Designing a minibinder against a sigma-70 region 2 protein

The target is an RNA polymerase sigma-70 region 2 domain-containing protein.

Target sequence: MAHHVKNKDLREEIIICKEQDKLTDKALDMFMVMAEKFSNKLTYVYPEDKEDCISFAVMDCYQYWRGYDPEKSQNAFAYYTQIIKNGFAKGWRRLYGNMPKSSKISISQHSIYNL

Starting binder: MTFEEWLEKNPELASKGFKILSEIFGEENARLFLEEAYRPSDRDPKSEEAKSYYDMFDFLILIEELRQ

In silico complex, binder last:
Amino acid sequence: MAHHVKNKDLREEIIICKEQDKLTDKALDMFMVMAEKFSNKLTYVYPEDKEDCISFAVMDCYQYWRGYDPEKSQNAFAYYTQIIKNGFAKGWRRLYGNMPKSSKISISQHSIYNL
Amino acid sequence: MTFEEWLEKNPELASKGFKILSEIFGEENARLFLEEAYRPSDRDPKSEEAKSYYDMFDFLILIEELRQ
């Protein structure tokens, strides 16, 4: 079995975080694992771009984590995963931008350093 | 609507997106994501949150095509 964050574990940990009004180290580690796994599906020009995208995703989780309501949905995994995807979409857009050739996310022929 | 019924109505998007998401997070988590994205009784499908869930598969398909 692959080492994936389990929804039950994530949900239970976020409930603890809400009770103390602060993210636990365990919750942050779960966000990091999820972001790292997502990162492996993107293509990067430079190795540090991968870490930047992970940082955007985890920082967004840190900023918006309170938005998950365990009373309304049992699916913490889906909530934080869409935040992580939006963080990666943000990082991808910053890295490759709205290049003159396209108005959508696409393969960039140029280093994002010149954006 | 059951998860299986949703898959049957969205064969192209579901097939490609689910495979990619399963590779990232495992099949159990991919199924959970789809169930939340398609939760008809509790969410306005026109809301920005619903759109964020649906856009996941478009994003996954795009980045997979760019990997080739």
């Amino acid at each position: 079995m692959a080492h994936h964050v389990k929804n039950k574990d994530l949900r239970e940990e976020i409930i603890i975080c809400k009770e103390q009004d602060k993210l636990t180290d365990k919750a942050l580690d779960m966000f990091m694992v999820m972001a790292e796994k997502f990162s492996n599906k993107l293509t990067y020009v430079y190795p540090e771009d991968k870490e930047d995208c992970i940082s955007f995703a985890v920082m967004d989780c840190y900023q918006y984590w309170r938005g998950y309501d365990p009373e309304k949905s049992q699916n913490a995994f889906a909530y934080y995963t869409q935040i992580i995807k939006n963080g990666f979409a943000k990082g991808w857009r910053r890295l490759y931008g709205n290049m003159p050739k396209s108005s959508k996310i696409s393969i960039s022929q140029h280093s994002i350093y010149n954006l | 609507m059951t998860f299986e019924e949703w898959l049957e109505k969205n064969p192209e998007l579901a097939s490609k997106g689910f495979k990619i998401l399963s590779e990232i997070f495992g099949e159990e988590n991919a199924r959970l994501f789809l169930e939340e994205a398609y939760r008809p009784s509790d969410r306005d499908p026109k809301s920005e949150e619903a759109k964020s869930y649906y856009d996941m598969f478009d994003f996954l398909i795009l980045i997979e095509e760019l990997r080739q």

All structures and changes in binding here are computed predictions, not measurements.

Q: What do R39A and R67Y do to the starting binder?

A: The modelled interface deteriorates sharply, and the mutant cannot be placed reliably. Binder Arg39 only grazed target Lys72 and Ser73, while binder Arg67 lay against target Lys41 despite their shared positive charge. Removing that repulsion looks helpful on paper, so the contacts do not explain the loss.

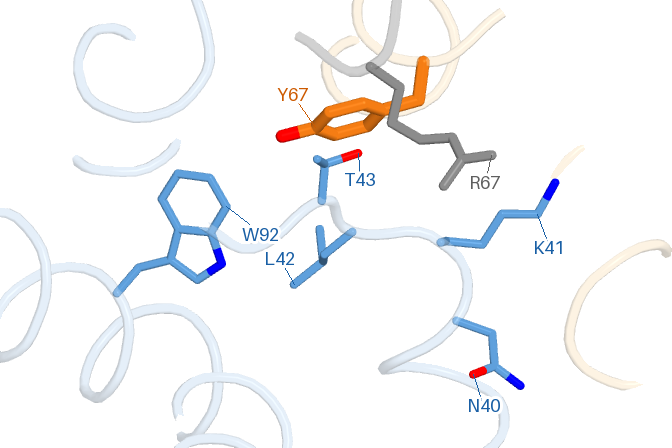
R67Y near target Lys41, Leu42 and Trp92, with the old side chain gray, the new one orange and target residues blue. Each close-up shows one of several predicted models, with close polar atoms joined by dashes; the description keeps to bonds found in a majority of the models.

Q: How does D55Y, in binder helix 4, fare?

A: The modelled interface deteriorates, so the starting design remains the incumbent. The aspartate brushed target Lys85, and the tyrosine only skims that residue and Asn114. Binder Leu62 gains target Ser108, but binder Phe59 loses target Phe88. Giving up aromatic packing and a negative charge near lysine may both cost something.

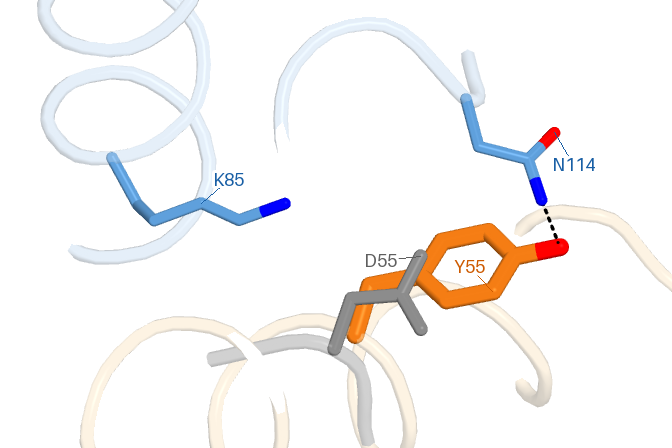
D55Y beside target Lys85 and Asn114.

Q: What follows from Y53F with I63R?

A: A large deterioration leaves the model without a dependable interface. Binder Tyr53 rested on target Ala78, Tyr79 and Gln82, and binder Ile63 on target Lys41 and Leu42. Arginine plausibly suits a lysine and leucine patch poorly, though the missing tyrosine hydroxyl could also matter.

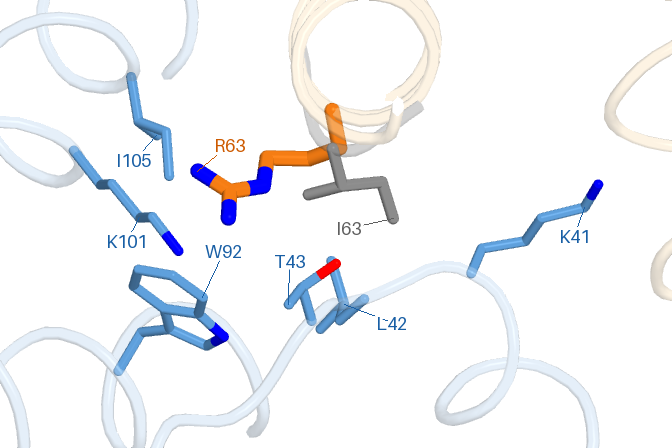
I63R near target Lys41, Leu42 and Trp92.

Q: What happens with M56T and L62K, both in helix 4?

A: The modelled interface improves, and this mutant becomes the incumbent. Binder Met56 lay against target Phe38, Thr81 and Lys85; threonine keeps the Lys85 contact and hydrogen-bonds to target Gln82. Binder Lys62 reaches target Met99, whereas leucine had no steady partner. As the binder shifts, its Phe33 and Ser52 backbone also engage Gln82, while its Tyr53 leaves target Ala78. The network around Gln82 may explain the gain, but neither edit can be credited alone.

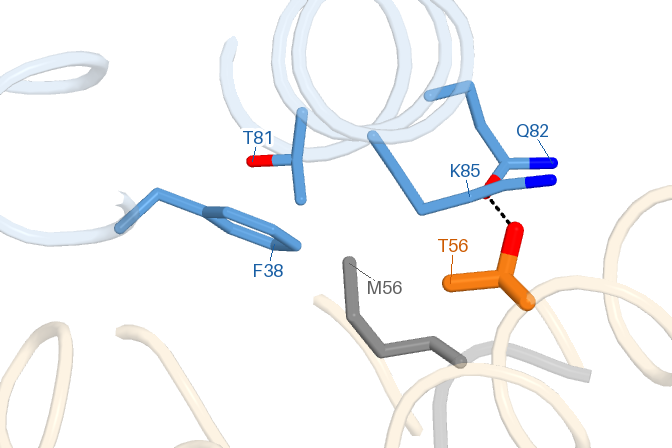
M56T among target Phe38, Thr81, Gln82 and Lys85.

Q: How does the incumbent respond to E23D, F25L and L32F?

A: Its modelled interface deteriorates badly, with no trustworthy placement. Binder Glu23 formed a salt bridge with target Lys41, binder Phe25 nestled among target Met34, Phe38, Phe77 and Thr81, and binder Leu32 met target Asn7 and Asn75. Each edit preserves charge or hydrophobicity, suggesting that size and shape matter at one or more of these sites.

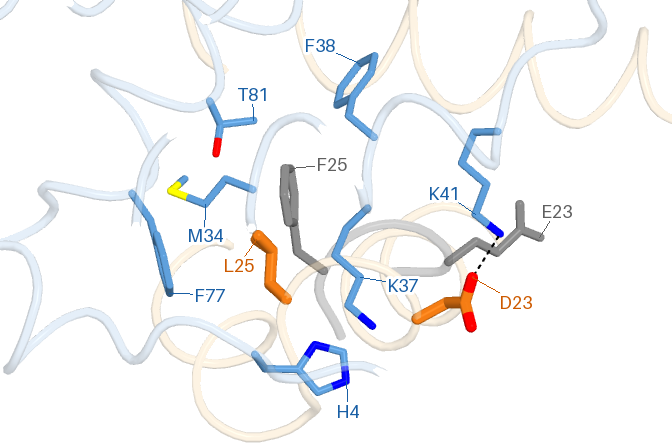
F25L and E23D near target Met34, Phe38, Lys41 and Phe77.

Q: What about Y53L with R67S?

A: The modelled interface deteriorates greatly. Binder Leu53 only grazes target Ala78, where tyrosine leaned on target Gln82, and binder Ser67 loses arginine's contact with target Lys41. The binder moves, and its Phe33, Ser52 backbone and Thr56 all release Gln82. Unravelling that network is a likely cause, whichever edit starts it.

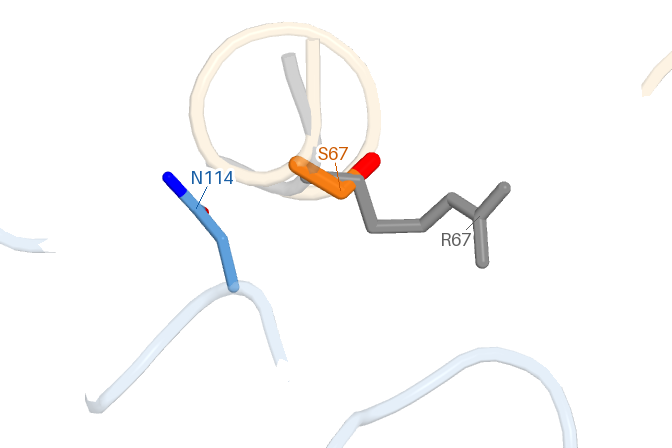
R67S with target Asn114, the old binder overlaid on the new pose.

Q: What comes of E23F, L32I and E65P?

A: The predicted interface deteriorates severely, and its arrangement becomes uncertain. The edits remove the acid paired with target Lys41, reshape the side chain against target Asn7, and replace a glutamate touching target Ile105. Proline, lacking a backbone amide hydrogen, may also disrupt helix 4. These effects cannot be separated.

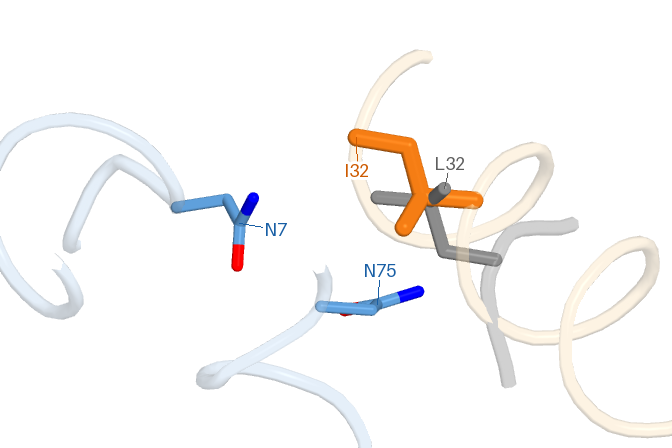
L32I beside target Asn7 and Asn75.

Q: What does I61F do alone?

A: It improves the modelled interface and is carried forward. Binder Ile61, in helix 4, touched target Ile105, yet phenylalanine has no steady target partner. The binder settles into a different position, but the contacts do not account for the gain.

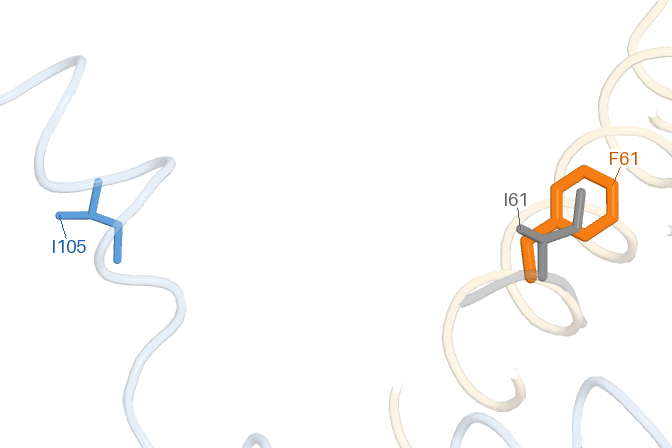
I61F with target Ile105.

Q: How does E23L, in helix 2, turn out?

A: The modelled interface deteriorates steeply. Binder Glu23 both lay along target Lys41 and paired with its charge, whereas leucine scarcely reaches it and the binder shifts. This single edit points to the salt bridge as important, consistent with the earlier mutants carrying a shorter acid or an uncharged ring here.

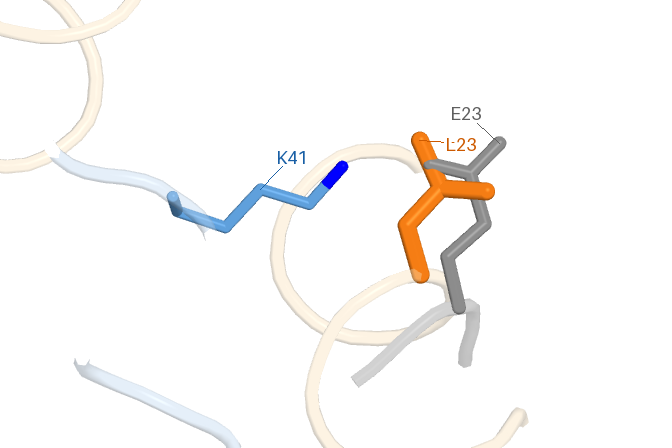
E23L beside target Lys41.

Q: What is the effect of E28N with L66Q?

A: The modelled interface is essentially unchanged, and the incumbent stays. Binder position 28 has no steady target contact either way. Binder Leu66 skimmed target Trp92, and glutamine skims Trp92, Met99 and Pro100. Such loosely engaged positions appear tolerant.

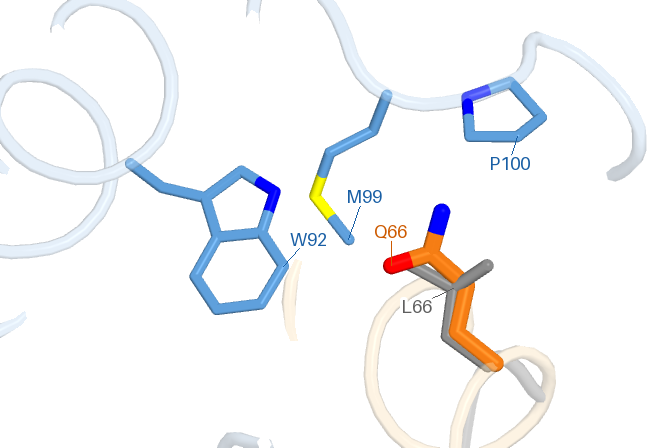
L66Q near target Trp92, Met99 and Pro100, the old binder overlaid on the new pose.

Q: And E64D with L66M?

A: The modelled interface holds level, so neither edit is kept. Binder Met66 settles against target Trp92 and Met99, but the shorter Asp64 loses a salt bridge to target Lys41. Elsewhere, binder Glu28 pairs with target Lys6, and binder Glu65 meets target Lys104. Gains and losses may cancel, or each may be small.

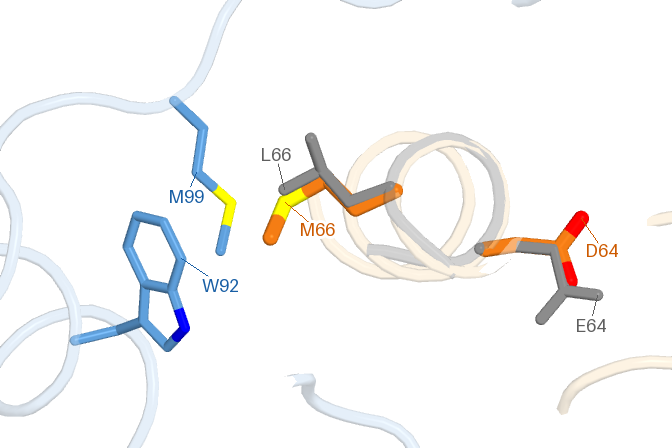
L66M and E64D with target Trp92 and Met99, the old binder overlaid on the new pose.

Q: What does F25L do by itself?

A: The modelled interface deteriorates heavily. Binder Phe25 contacted target Met34, Phe38, Phe77 and Thr81, with a backbone hydrogen bond to target His4. Leucine retains only Phe77, and neighbouring binder Ile24 loses target Lys37. Hydrophobicity alone seems insufficient: this pocket probably needs the ring's breadth.

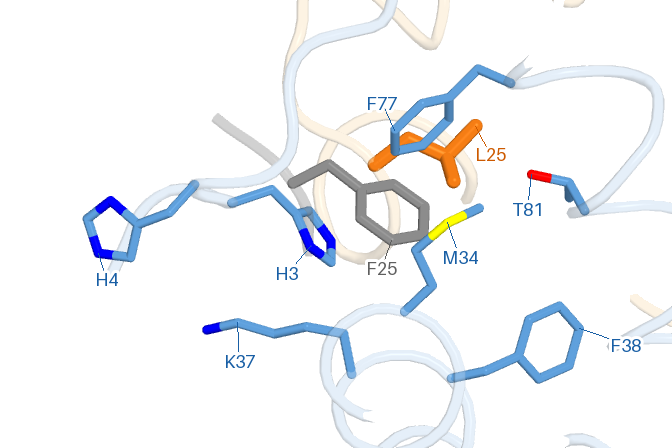
F25L among target His4, Met34, Phe38, Phe77 and Thr81.

Q: How do F59Y and L66M fare together?

A: The modelled interface improves, and both edits join the incumbent. Binder Tyr59 keeps the ring's contacts with target Phe38, Lys85 and Ala89, exchanging Phe88 for Met99. Binder Met66 rests on target Trp92 and Met99, where leucine only brushed Trp92. Binder Pro45 and Phe61 also gain target Leu115 and Ile107, respectively. Broader hydrophobic packing may be responsible. Tyrosine cannot take sole credit, since E64D could have masked a benefit from methionine earlier.

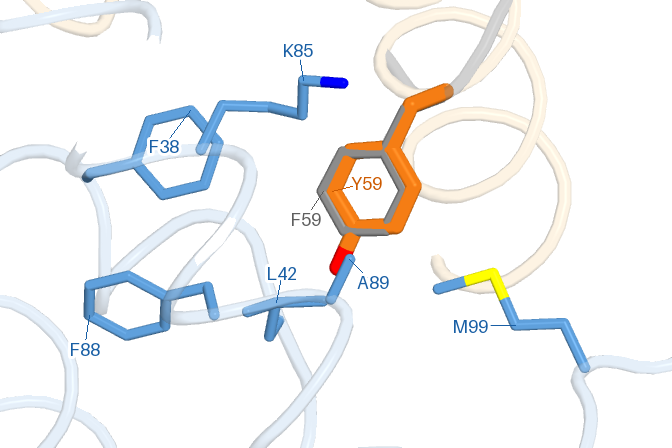
F59Y among target Phe38, Lys85, Phe88, Ala89 and Met99, the old binder overlaid on the new pose.

Q: What results from D58W with E65Y?

A: There is a large deterioration in the modelled interface. Binder position 58 merely trades a glancing contact with target Ile107 for one with Ile112, while binder Tyr65 loses glutamate's hydrogen bond to target Ser103. The binder shifts: its Tyr53 gains target Ala78 and Tyr79, but its Glu23, Ile24 and Phe33 lose packing against target Lys41, Phe38 and Gln82, respectively. The added bulk may unseat these central contacts.

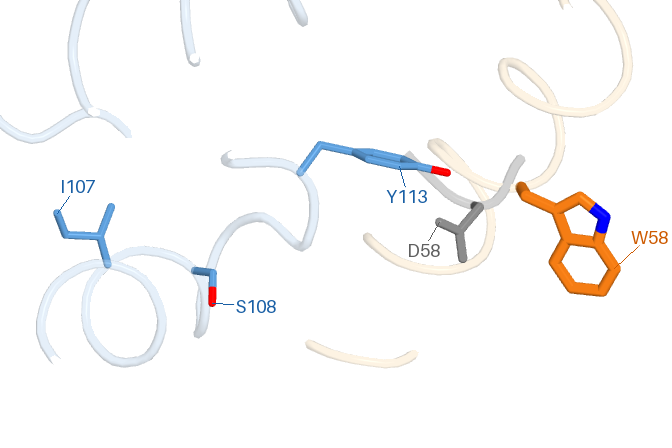
D58W near target Ile107, Ser108 and Tyr113.

Q: Where do E36D and D58S lead?

A: The modelled interface deteriorates sharply. Binder Asp36, in helix 3, still touches target Asn75 and Ala78 but loses glutamate's hydrogen bond to target Ser73, probably because it is one carbon shorter. Binder position 58 grazes target Ile107 as before. Other contacts rearrange, and the backbone of binder Ser52 releases target Gln82. The lost hydrogen bonds are plausible causes, though neither edit is isolated.

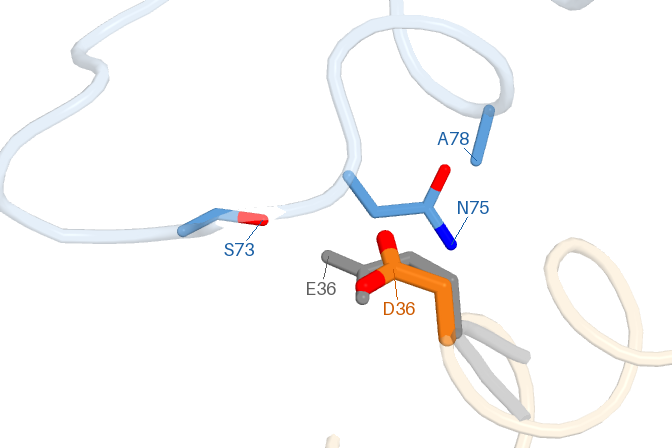
E36D beside target Ser73, Asn75 and Ala78.

Q: What happens with P40V, S41T and K62F?

A: The modelled interface improves, and all three edits are kept. Binder positions 40 and 41 have no steady target contact before or after. Binder Phe62 lies against target Met99 and Ile105, whereas lysine had come to only brush Met99 and Ser102. Binder Phe25 gains target Lys37, although binder Pro45, Phe61 and Ile63 each lose a contact. A ring on a hydrophobic patch is an appealing explanation, but replacing proline could also help helix 3.

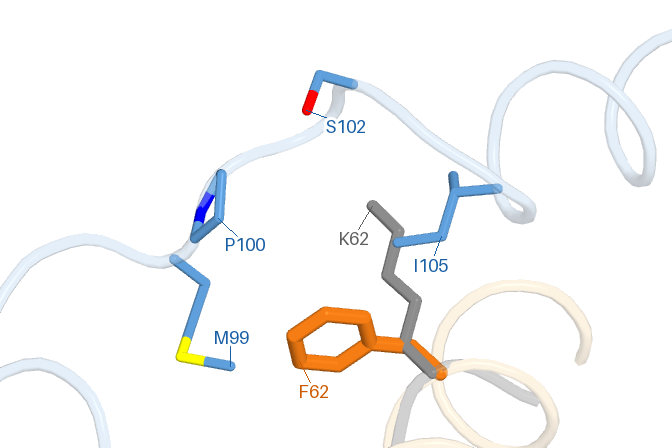
K62F near target Met99, Ser102 and Ile105.

Q: What does E65N change?

A: The modelled interface stays about the same, and the incumbent is retained. Binder Glu65 has no steady target partner in this design, nor does asparagine, which probably explains the indifference.

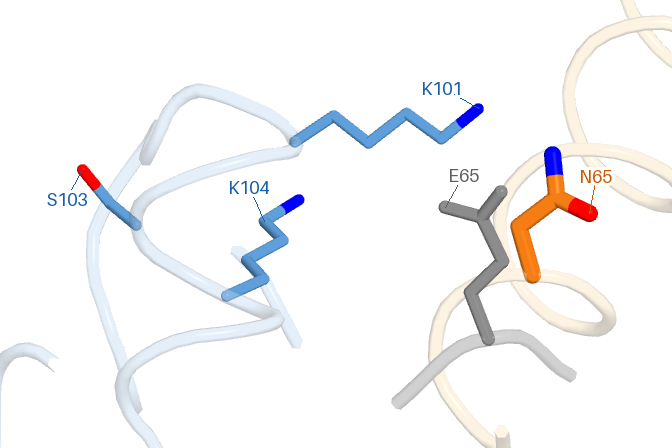
E65N near target Lys101, Ser103 and Lys104.

The best design overall carries P40V, S41T, M56T, F59Y, I61F, L62F and L66M. Its interface is confidently predicted and greatly improved over the starting model.

Final binder: MTFEEWLEKNPELASKGFKILSEIFGEENARLFLEEAYRVTDRDPKSEEAKSYYDTFDYLFFIEEMRQ

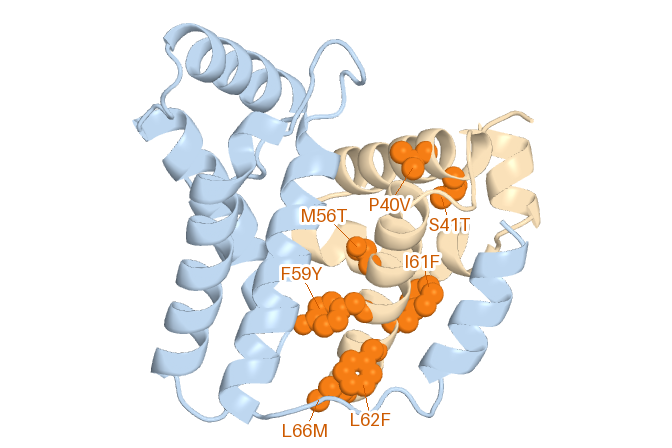
The final complex, with the target pale blue, the binder pale orange and side chains that differ from the start as orange spheres.

The predictions favor a binder with a broad aromatic ring at position 25, filling the pocket of target Met34, Phe38, Phe77 and Thr81, and glutamate at 23, paired with target Lys41. Single edits support both, as they do aspartate over tyrosine at 55 and, for unclear reasons, phenylalanine at 61.

Evidence from combined edits is less direct. It favors binder Glu36 reaching target Ser73, and binder Phe33, Ser52, Tyr53 and a small, polar Thr56 gathered around target Gln82. Further along helix 4, it favors large aromatic or hydrophobic side chains: Tyr59 against target Phe38, Lys85 and Ala89, Phe62 against target Met99 and Ile105, and Met66 against target Trp92.

The models argue against shrinking binder Phe25 or removing the charge of binder Glu23. More tentatively, they discourage shortening binder Glu36, replacing Tyr53 or Arg67, and introducing tryptophan at 58, arginine at 63 or proline at 65. Loosely engaged positions can accept modest polar substitutions, but where a side chain fits the target closely, even a conservative edit can be costly to predicted binding.